# Shaping a minibinder against HypA

A tyrosine in a loop of the target lay against helices of the starting binder, in a site that ran from a histidine-bearing helix and a strand to a loop rich in phenylalanine. The target was the hydrogenase maturation factor HypA from Bacillota, or possibly one domain of it, and the binder had 72 residues. All structures and all shifts in binding described here came from computation, and none was checked by experiment.

Target sequence: MHEYPITKRIIEISQEHANKHNAKEVKQINLVVGDYSGYVASSIELYFGIIAEGTVCENAKLNIKRVKPMLKCNECESLFVRKPFSFECPYCGGQGSPTEIGHEFYIESIEI

Starting binder: NEEEEEEKVEVDGNGRLPGRAVFKADRKEMIALQQLAMELFQAGKSFEEVLEELKKKFSARSVEIFVDAFKQ

A model of the two together, with the target as the first chain:
């Protein structure tokens, strides 16, 4: 349910693009979905298969790139992906601070 | 309670839309949640103790997202 409205909107945007370019179909949709975006990639894939039927997107490949959350070390300024159950910088042992990396959800590109 | 942002899509002229059609959750909540979790772990709290404190301040959905990612 949570992913249904956004998946429908992705299809609507893709259809609008195809119409503007007089394309008869959408070939591929490339999404970027961060792990902290609040959306589940597998649910988007499921709803896409259902909602796209009978549209210009019905045969489109849905490609989803997942983005892991990253921290920035307060001491050495390195960006890093934390290890399970840890927030420690792997390079210097310092404390990390949250970044916005991993909160993304956007259409990267639509191929017609 | 968070509003989704408007979606934007731009076209690069080769039939590919480099885009920023964005649905954003309120990033402030997930950032604040991560910060509190980090502070509690550094204070020596157990995973269960941290989870209990997060549930007091943040939505169940945000806590679930954090827990799923934290175990990886």
């Amino acid at each position: 349910m949570h992913e249904y409205p956004i998946t429908k909107r992705i299809i609507e945007i893709s259809q609008e693009h195809a119409n503007k370019h007089n394309a008869k179909e959408v070939k591929q949709i490339n999404l970027v979905v961060g792990d902290y975006s609040g959306y589940v990639a597998s649910s988007i894939e499921l709803y896409f298969g259902i909602i796209a039927e009978g549209t210009v997107c019905e045969n489109a490949k849905l490609n989803i790139k997942r983005v892991k959350p990253m921290l920035k070390c307060n001491e050495c300024e390195s960006l890093f992906v934390r290890k399970p159950f840890s927030f420690e910088c792997p390079y210097c042992g310092g404390q990390g601070s949250p970044t916005e990396i991993g909160h993304e959800f956007y259409i990267e590109s639509i191929e017609i | 309670n968070e509003e989704e942002e408007e979606e934007k899509v731009e076209v690069d002229g080769n039939g590919r839309l480099p885009g920023r059609a964005v649905f954003k959750a309120d990033r402030k909540e997930m950032i604040a949640l991560q910060q509190l979790a980090m502070e509690l772990f550094q204070a020596g709290k157990s995973f269960e103790e941290v989870l209990e404190e997060l549930k007091k301040k943040f939505s169940a959905r945000s806590v679930e997202i954090f827990v799923d990612a934290f175990k990886q």

Each mutant was built on, and compared with, the best design so far, called the reference. Mutated positions always belong to the binder.

## 1. Positions 11, 21 and 38

The mutant carrying p.Val11Ala, p.Ala21Arg and p.Met38Lys was predicted to bind more weakly and was dropped. In the reference, Val11 touched target His21, strand residue Ala21 paired with target Ile107, and Met38 in the first helix lay across target Phe87 and Gly96 to Pro98. The mutant could not be placed reliably. New charges beside nonpolar surfaces may have been costly, but no single mutation could be blamed.

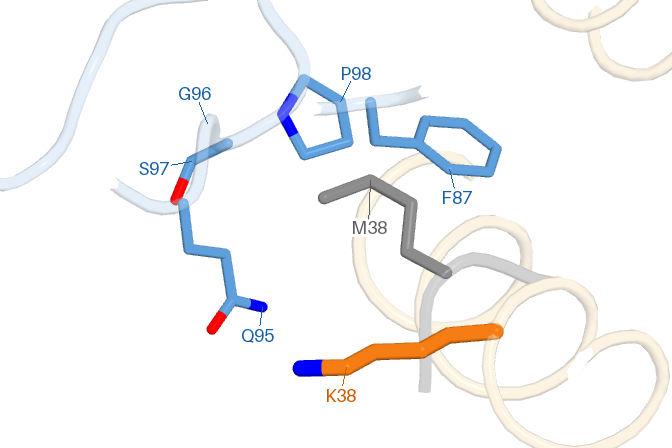
Binder p.Met38Lys, laid onto the earlier pose near target Phe87 and Gln95 to Pro98, with the old side chain gray, the new one orange and target residues blue. The close-ups each come from a single predicted structure, whose polar contacts are dashed; the text goes by what most predictions agree on, which may be fewer bonds.

## 2. Positions 4 and 41

Together, p.Glu4Gln and p.Phe41Leu left predicted binding about level, so the reference stayed. Loop position 4 lost its hydrogen bond to target Tyr39, while Leu41 in the first helix still met target Phe87. Binder Glu7 gained a hydrogen bond to target His17 but approached the like charge of target Glu16. An aromatic ring seemed dispensable at position 41.

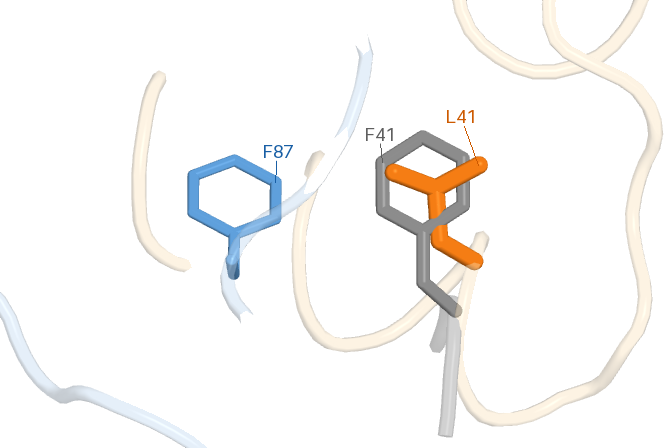
Binder p.Phe41Leu beside target Phe87.

## 3. Position 70

The predicted effect of p.Phe70Leu was neutral, and it was not adopted. In the third helix, leucine gave up phenylalanine's contact with target Phe87 but kept the packing and backbone hydrogen bonds with target Arg82 and Phe85. Binder Phe47 also reached Phe85, although some contacts elsewhere disappeared. The retained backbone bonds may explain why a smaller side chain sufficed.

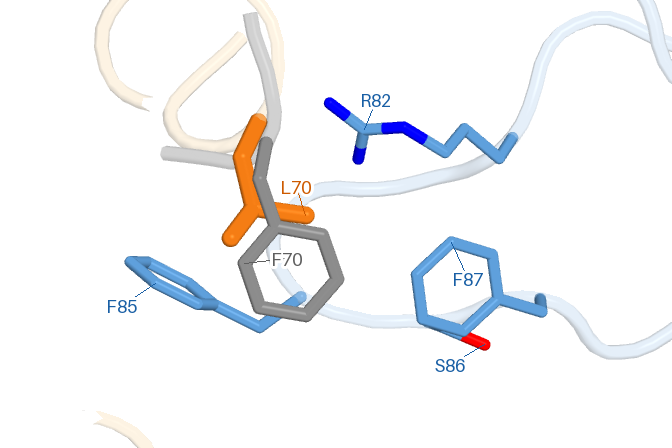
Binder p.Phe70Leu with target Arg82, Phe85, Ser86 and Phe87.

## 4. Position 23

With p.Phe23Leu, no clear change in affinity was expected, and the reference was retained. Phe23, in the second strand, had rested on target Ile6, Arg9 and Phe105 and paired with the Phe105 backbone. The mutant's pose was uncertain, so whether leucine filled the same space remained unknown.

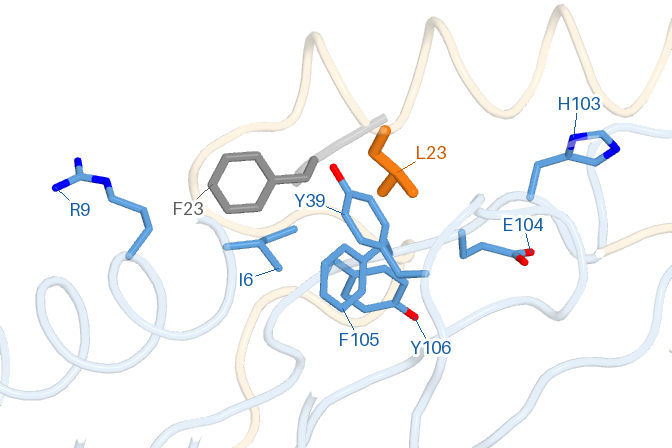
Binder p.Phe23Leu, laid onto the earlier pose near target Ile6, Arg9, Phe105 and Tyr106.

## 5. Positions 31 and 38

The pair p.Ile31Met and p.Met38Arg came out even in the prediction and was set aside. Within the first helix, Met31 added target Thr99 and Glu100 to the existing His103 contact. Arg38 lost target Phe87 and only grazed the stretch around target Pro98. A gain may have offset a loss, or neither change may have mattered much.

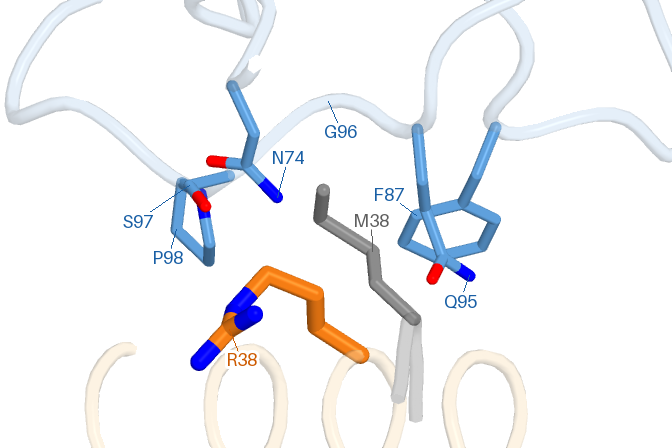
Binder p.Met38Arg near target Asn74, Phe87 and Gln95 to Pro98.

## 6. Positions 7 and 61

Combining p.Glu7Arg with p.Arg61Gly made little predicted difference, and neither was kept. Loop residue Glu7 had no stable partner. Arg61, in the third helix, had formed a salt bridge with target Glu3 and hydrogen bonds to target His2 and the Gly38 backbone. Glycine cannot supply such side-chain bonds, but without a trustworthy model of the mutant complex, the level result went unexplained.

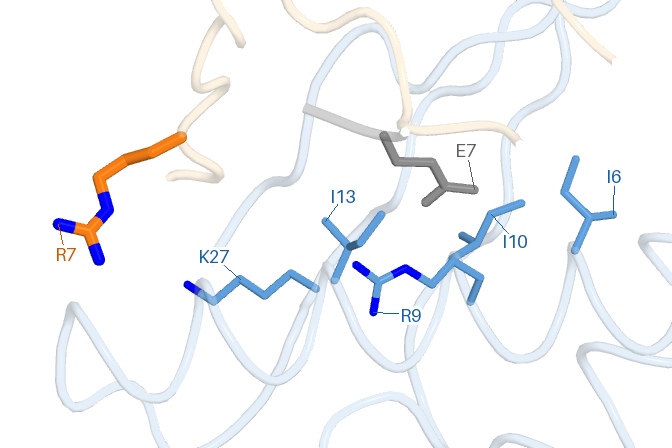
Binder p.Glu7Arg, laid onto the earlier pose near target Ile6, Arg9, Ile10 and Ile13.

## 7. Positions 19 and 34

The mutant with p.Gly19Val and p.Gln34Glu was predicted to bind far more tightly and became the reference. Gly19, in the loop between the strands, had hardly reached the target. Valine lay against target His17, Ile107, Ser109 and Ile110 and made a backbone hydrogen bond with Glu108. Binder Arg20 now paired with the backbone of target Ile107 and Glu108, and binder Ala21 reached target Ile13. In the first helix, Glu34 kept its packing on target Tyr36 and Pro98, while its hydrogen bond moved from His103 to Tyr36.

Valine is nonpolar and favors extended backbones, whereas glycine is flexible, so it plausibly both filled space and steadied the strand pairing. Its share could not be separated from that of Glu34.

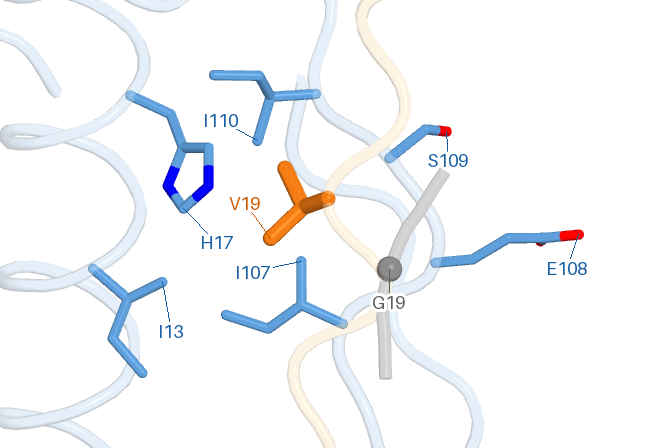
Binder p.Gly19Val with target Ile13, His17 and Ile107 to Ile110.

## 8. Positions 27 and 31

Predicted affinity hardly moved with p.Arg27Met and p.Ile31Thr, which were not carried forward. In the first helix, Met27 still touched target His103 but lacked arginine's salt bridge to target Glu100. The smaller Thr31 merely brushed His103, on which isoleucine had rested. This patch therefore appeared to contribute little.

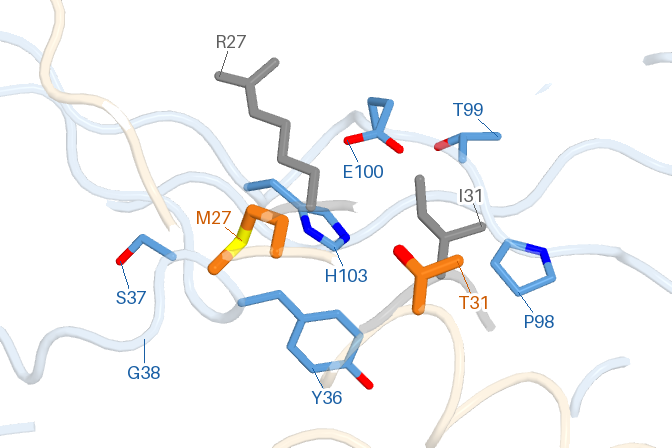
Binder p.Arg27Met and p.Ile31Thr near target Thr99, Glu100 and His103.

## 9. Position 21

On its own, p.Ala21Phe was predicted to strengthen binding, and this mutant became the reference. The strand residue kept its backbone bond with target Ile107 and its contact with target Ile13, while losing its packing on Ile107. Since no new partner appeared, the contacts alone did not explain the gain. The larger ring may have covered the nonpolar Ile13 more fully than a methyl group could.

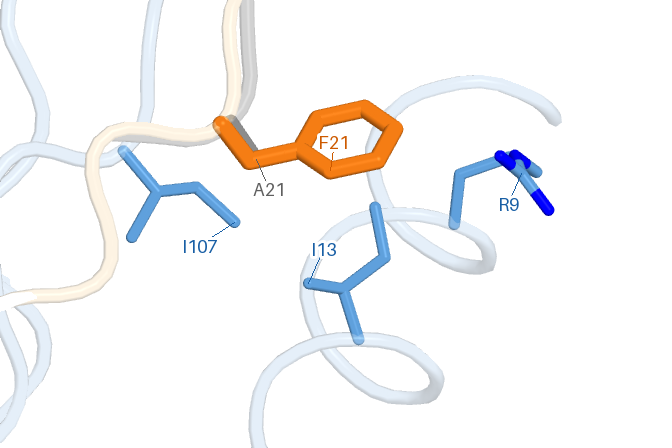
Binder p.Ala21Phe with target Arg9, Ile13 and Ile107.

## 10. Positions 18, 23 and 31

The combination of p.Pro18His, p.Phe23Met and p.Ile31Met came out behind in the prediction and was discarded. By now Phe23 sat among target Ile6, Arg9, Ile10, Ile13 and Phe105 to Ile107. Methionine retained only Ile6 and lost the backbone bond to Phe105, and binder Val19 lost some packing too. Position 18 in the first strand stayed peripheral, and Met31 again reached target Thr99 and Glu100. The loss at position 23 was the likeliest cause, though it was not isolated.

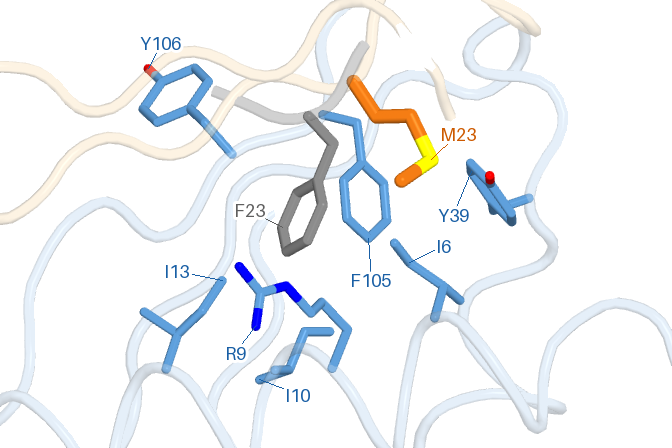
Binder p.Phe23Met among target Ile6, Arg9, Ile10, Ile13, Phe105 and Tyr106.

## 11. Positions 35, 69 and 71

For p.Gln35Met, p.Ala69Val and p.Lys71Thr, the predicted effect was positive, and all three entered the reference. Met35 in the first helix met target Pro98, as glutamine had, but with a less polar side chain. In the third helix, Val69 added target Pro69 to its contacts with target Tyr36 and Arg82, while Thr71 stayed on target Phe85. Binder Glu34 also regained its hydrogen bond to Tyr36. Better nonpolar packing was a reasonable explanation for the set as a whole.

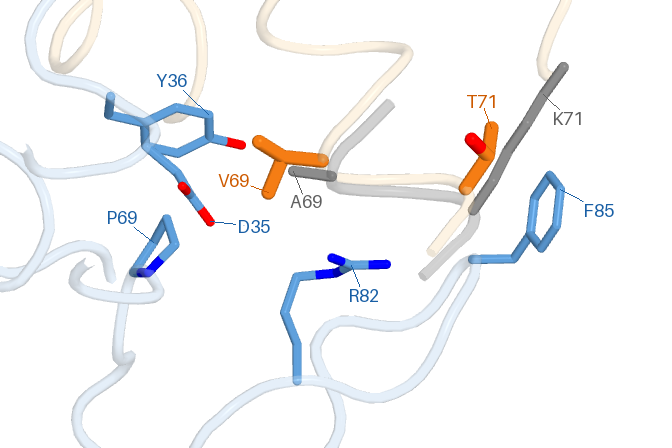
Binder p.Ala69Val and p.Lys71Thr with target Tyr36, Pro69, Arg82 and Phe85.

## 12. Positions 14, 34 and 72

Introducing p.Asn14Gln, p.Glu34Ile and p.Gln72Asn was predicted to weaken binding, so the reference stood. Loop positions 14 and 72 made only glancing contact before and after. Ile34 still touched target Tyr36 but could not hydrogen-bond to it, and lost target Phe87 and Pro98. Binder Arg16 also lost polar contacts with target Glu108 and Ser109. The pattern suggested that position 34 benefited from a longer side chain with a polar tip.

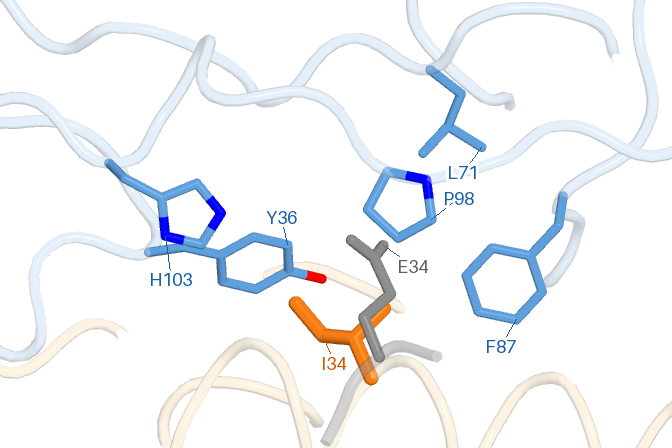
Binder p.Glu34Ile near target Tyr36, Phe87, Pro98 and His103.

## 13. Positions 13 and 25

The loop mutations p.Gly13Glu and p.Ala25Val were expected to enhance affinity, and both joined the reference. Position 13 had no lasting target contact in either form. Ala25 had only skimmed target Ser37, whereas valine settled against Ser37 and Phe105. Binder Arg16 moved its salt bridge from target Glu108 to Glu111. Added packing by Val25 was the more direct explanation, although an indirect effect of Glu13 remained possible.

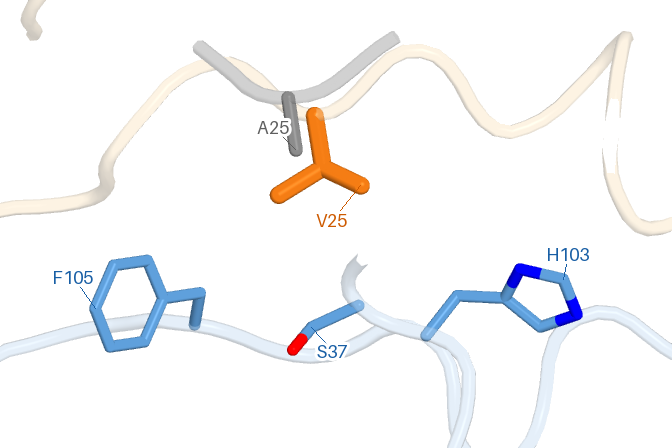
Binder p.Ala25Val with target Ser37, His103 and Phe105.

## 14. Positions 22, 23 and 70

Together, p.Val22Glu, p.Phe23Val and p.Phe70Trp were expected to reduce affinity and were not kept. In the second strand, Glu22 loosened valine's contact with target Tyr106. Val23 kept its backbone bond but touched only target Ile6 and Phe105. Trp70 reproduced phenylalanine's contacts with target Arg82 and Phe85 to Phe87. Thinner packing along the strand was a plausible cause, though binder Glu34 also lost its bond to target Tyr36.

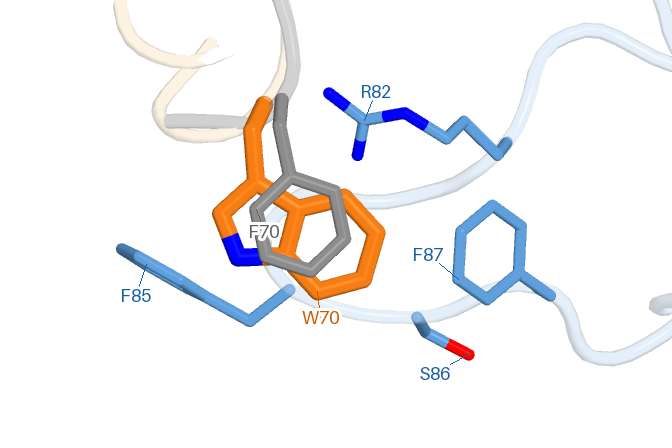
Binder p.Phe70Trp with target Arg82, Phe85, Ser86 and Phe87.

## 15. Positions 23 and 68

The predicted effect of p.Phe23Met with p.Asp68Arg was negative, and the reference was unchanged. Methionine kept more contacts than in mutant 10, including the backbone bond, but missed target Ile10 and Tyr106. In the third helix, Arg68 reached target Val40, where aspartate had no steady partner. The bond between binder Glu34 and target Tyr36 was again absent. A flexible chain probably filled the position 23 site less well than a ring, although Arg68 may also have contributed.

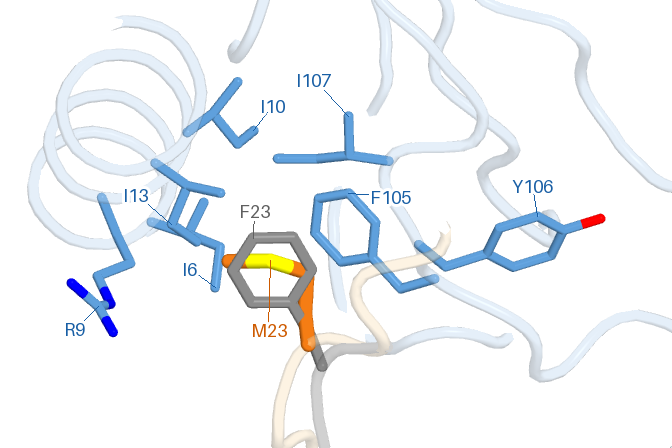
Binder p.Phe23Met with target Ile6, Arg9, Ile10, Ile13 and Phe105 to Ile107.

## 16. Positions 41 and 65

With p.Phe41Met and p.Ile65Thr, predicted binding was essentially unchanged, and the reference stayed. Met41 preserved the contact with target Phe87, which binder Ala37 now also reached. Thr65, in the third helix, kept target Tyr36 but lost target Gly38. Both positions seemed to tolerate these substitutions.

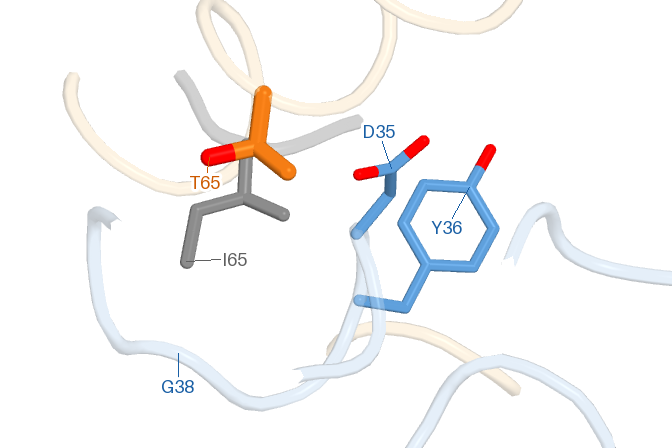
Binder p.Ile65Thr near target Asp35, Tyr36 and Gly38.

## The resulting design

The best design was mutant 13, which came out far ahead of the start in the prediction and had a confidently modelled interface. It carried p.Gly13Glu, p.Gly19Val, p.Ala21Phe, p.Ala25Val, p.Gln34Glu, p.Gln35Met, p.Ala69Val and p.Lys71Thr.

Final binder: NEEEEEEKVEVDENGRLPVRFVFKVDRKEMIALEMLAMELFQAGKSFEEVLEELKKKFSARSVEIFVDVFTQ

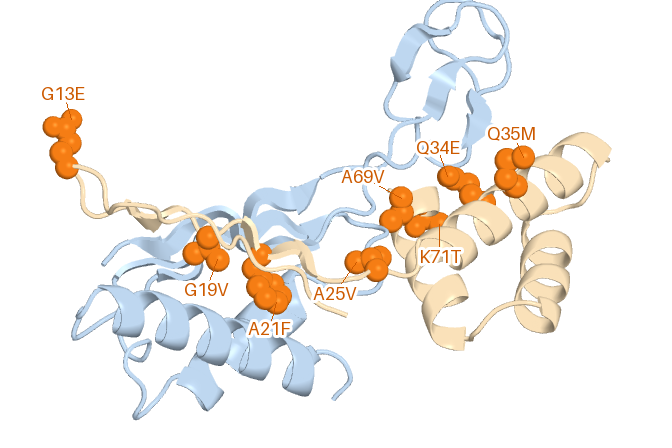
The final complex, with the target pale blue, the binder pale orange and side chains that differ from the start as orange spheres.

## What HypA wanted from a binder

The predictions favored backbone pairing along target Phe105 to Ile112, backed by nonpolar side chains: valine at binder position 19, phenylalanine at 21 and 23 against the target helix bearing Ile13, and valine at 25. Only the Phe21 gain was isolated. Leucine at 23 was level in an early, uncertain model, but every later mutant with methionine or valine there fell behind.

On the binder's helices, the predictions favored glutamate at 34 beside target Tyr36, methionine at 35 on target Pro98, and valine at 69 with threonine at 71, all adopted in combinations. Met38 and Phe70 stayed against target Phe87, and positions 27, 31, 41, 65 and 70 tolerated some substitution.

The changes to avoid, each seen only alongside other mutations, were shrinking Phe23 to methionine or valine, placing charge at strand positions 21 or 22, and replacing the polar Glu34 with isoleucine.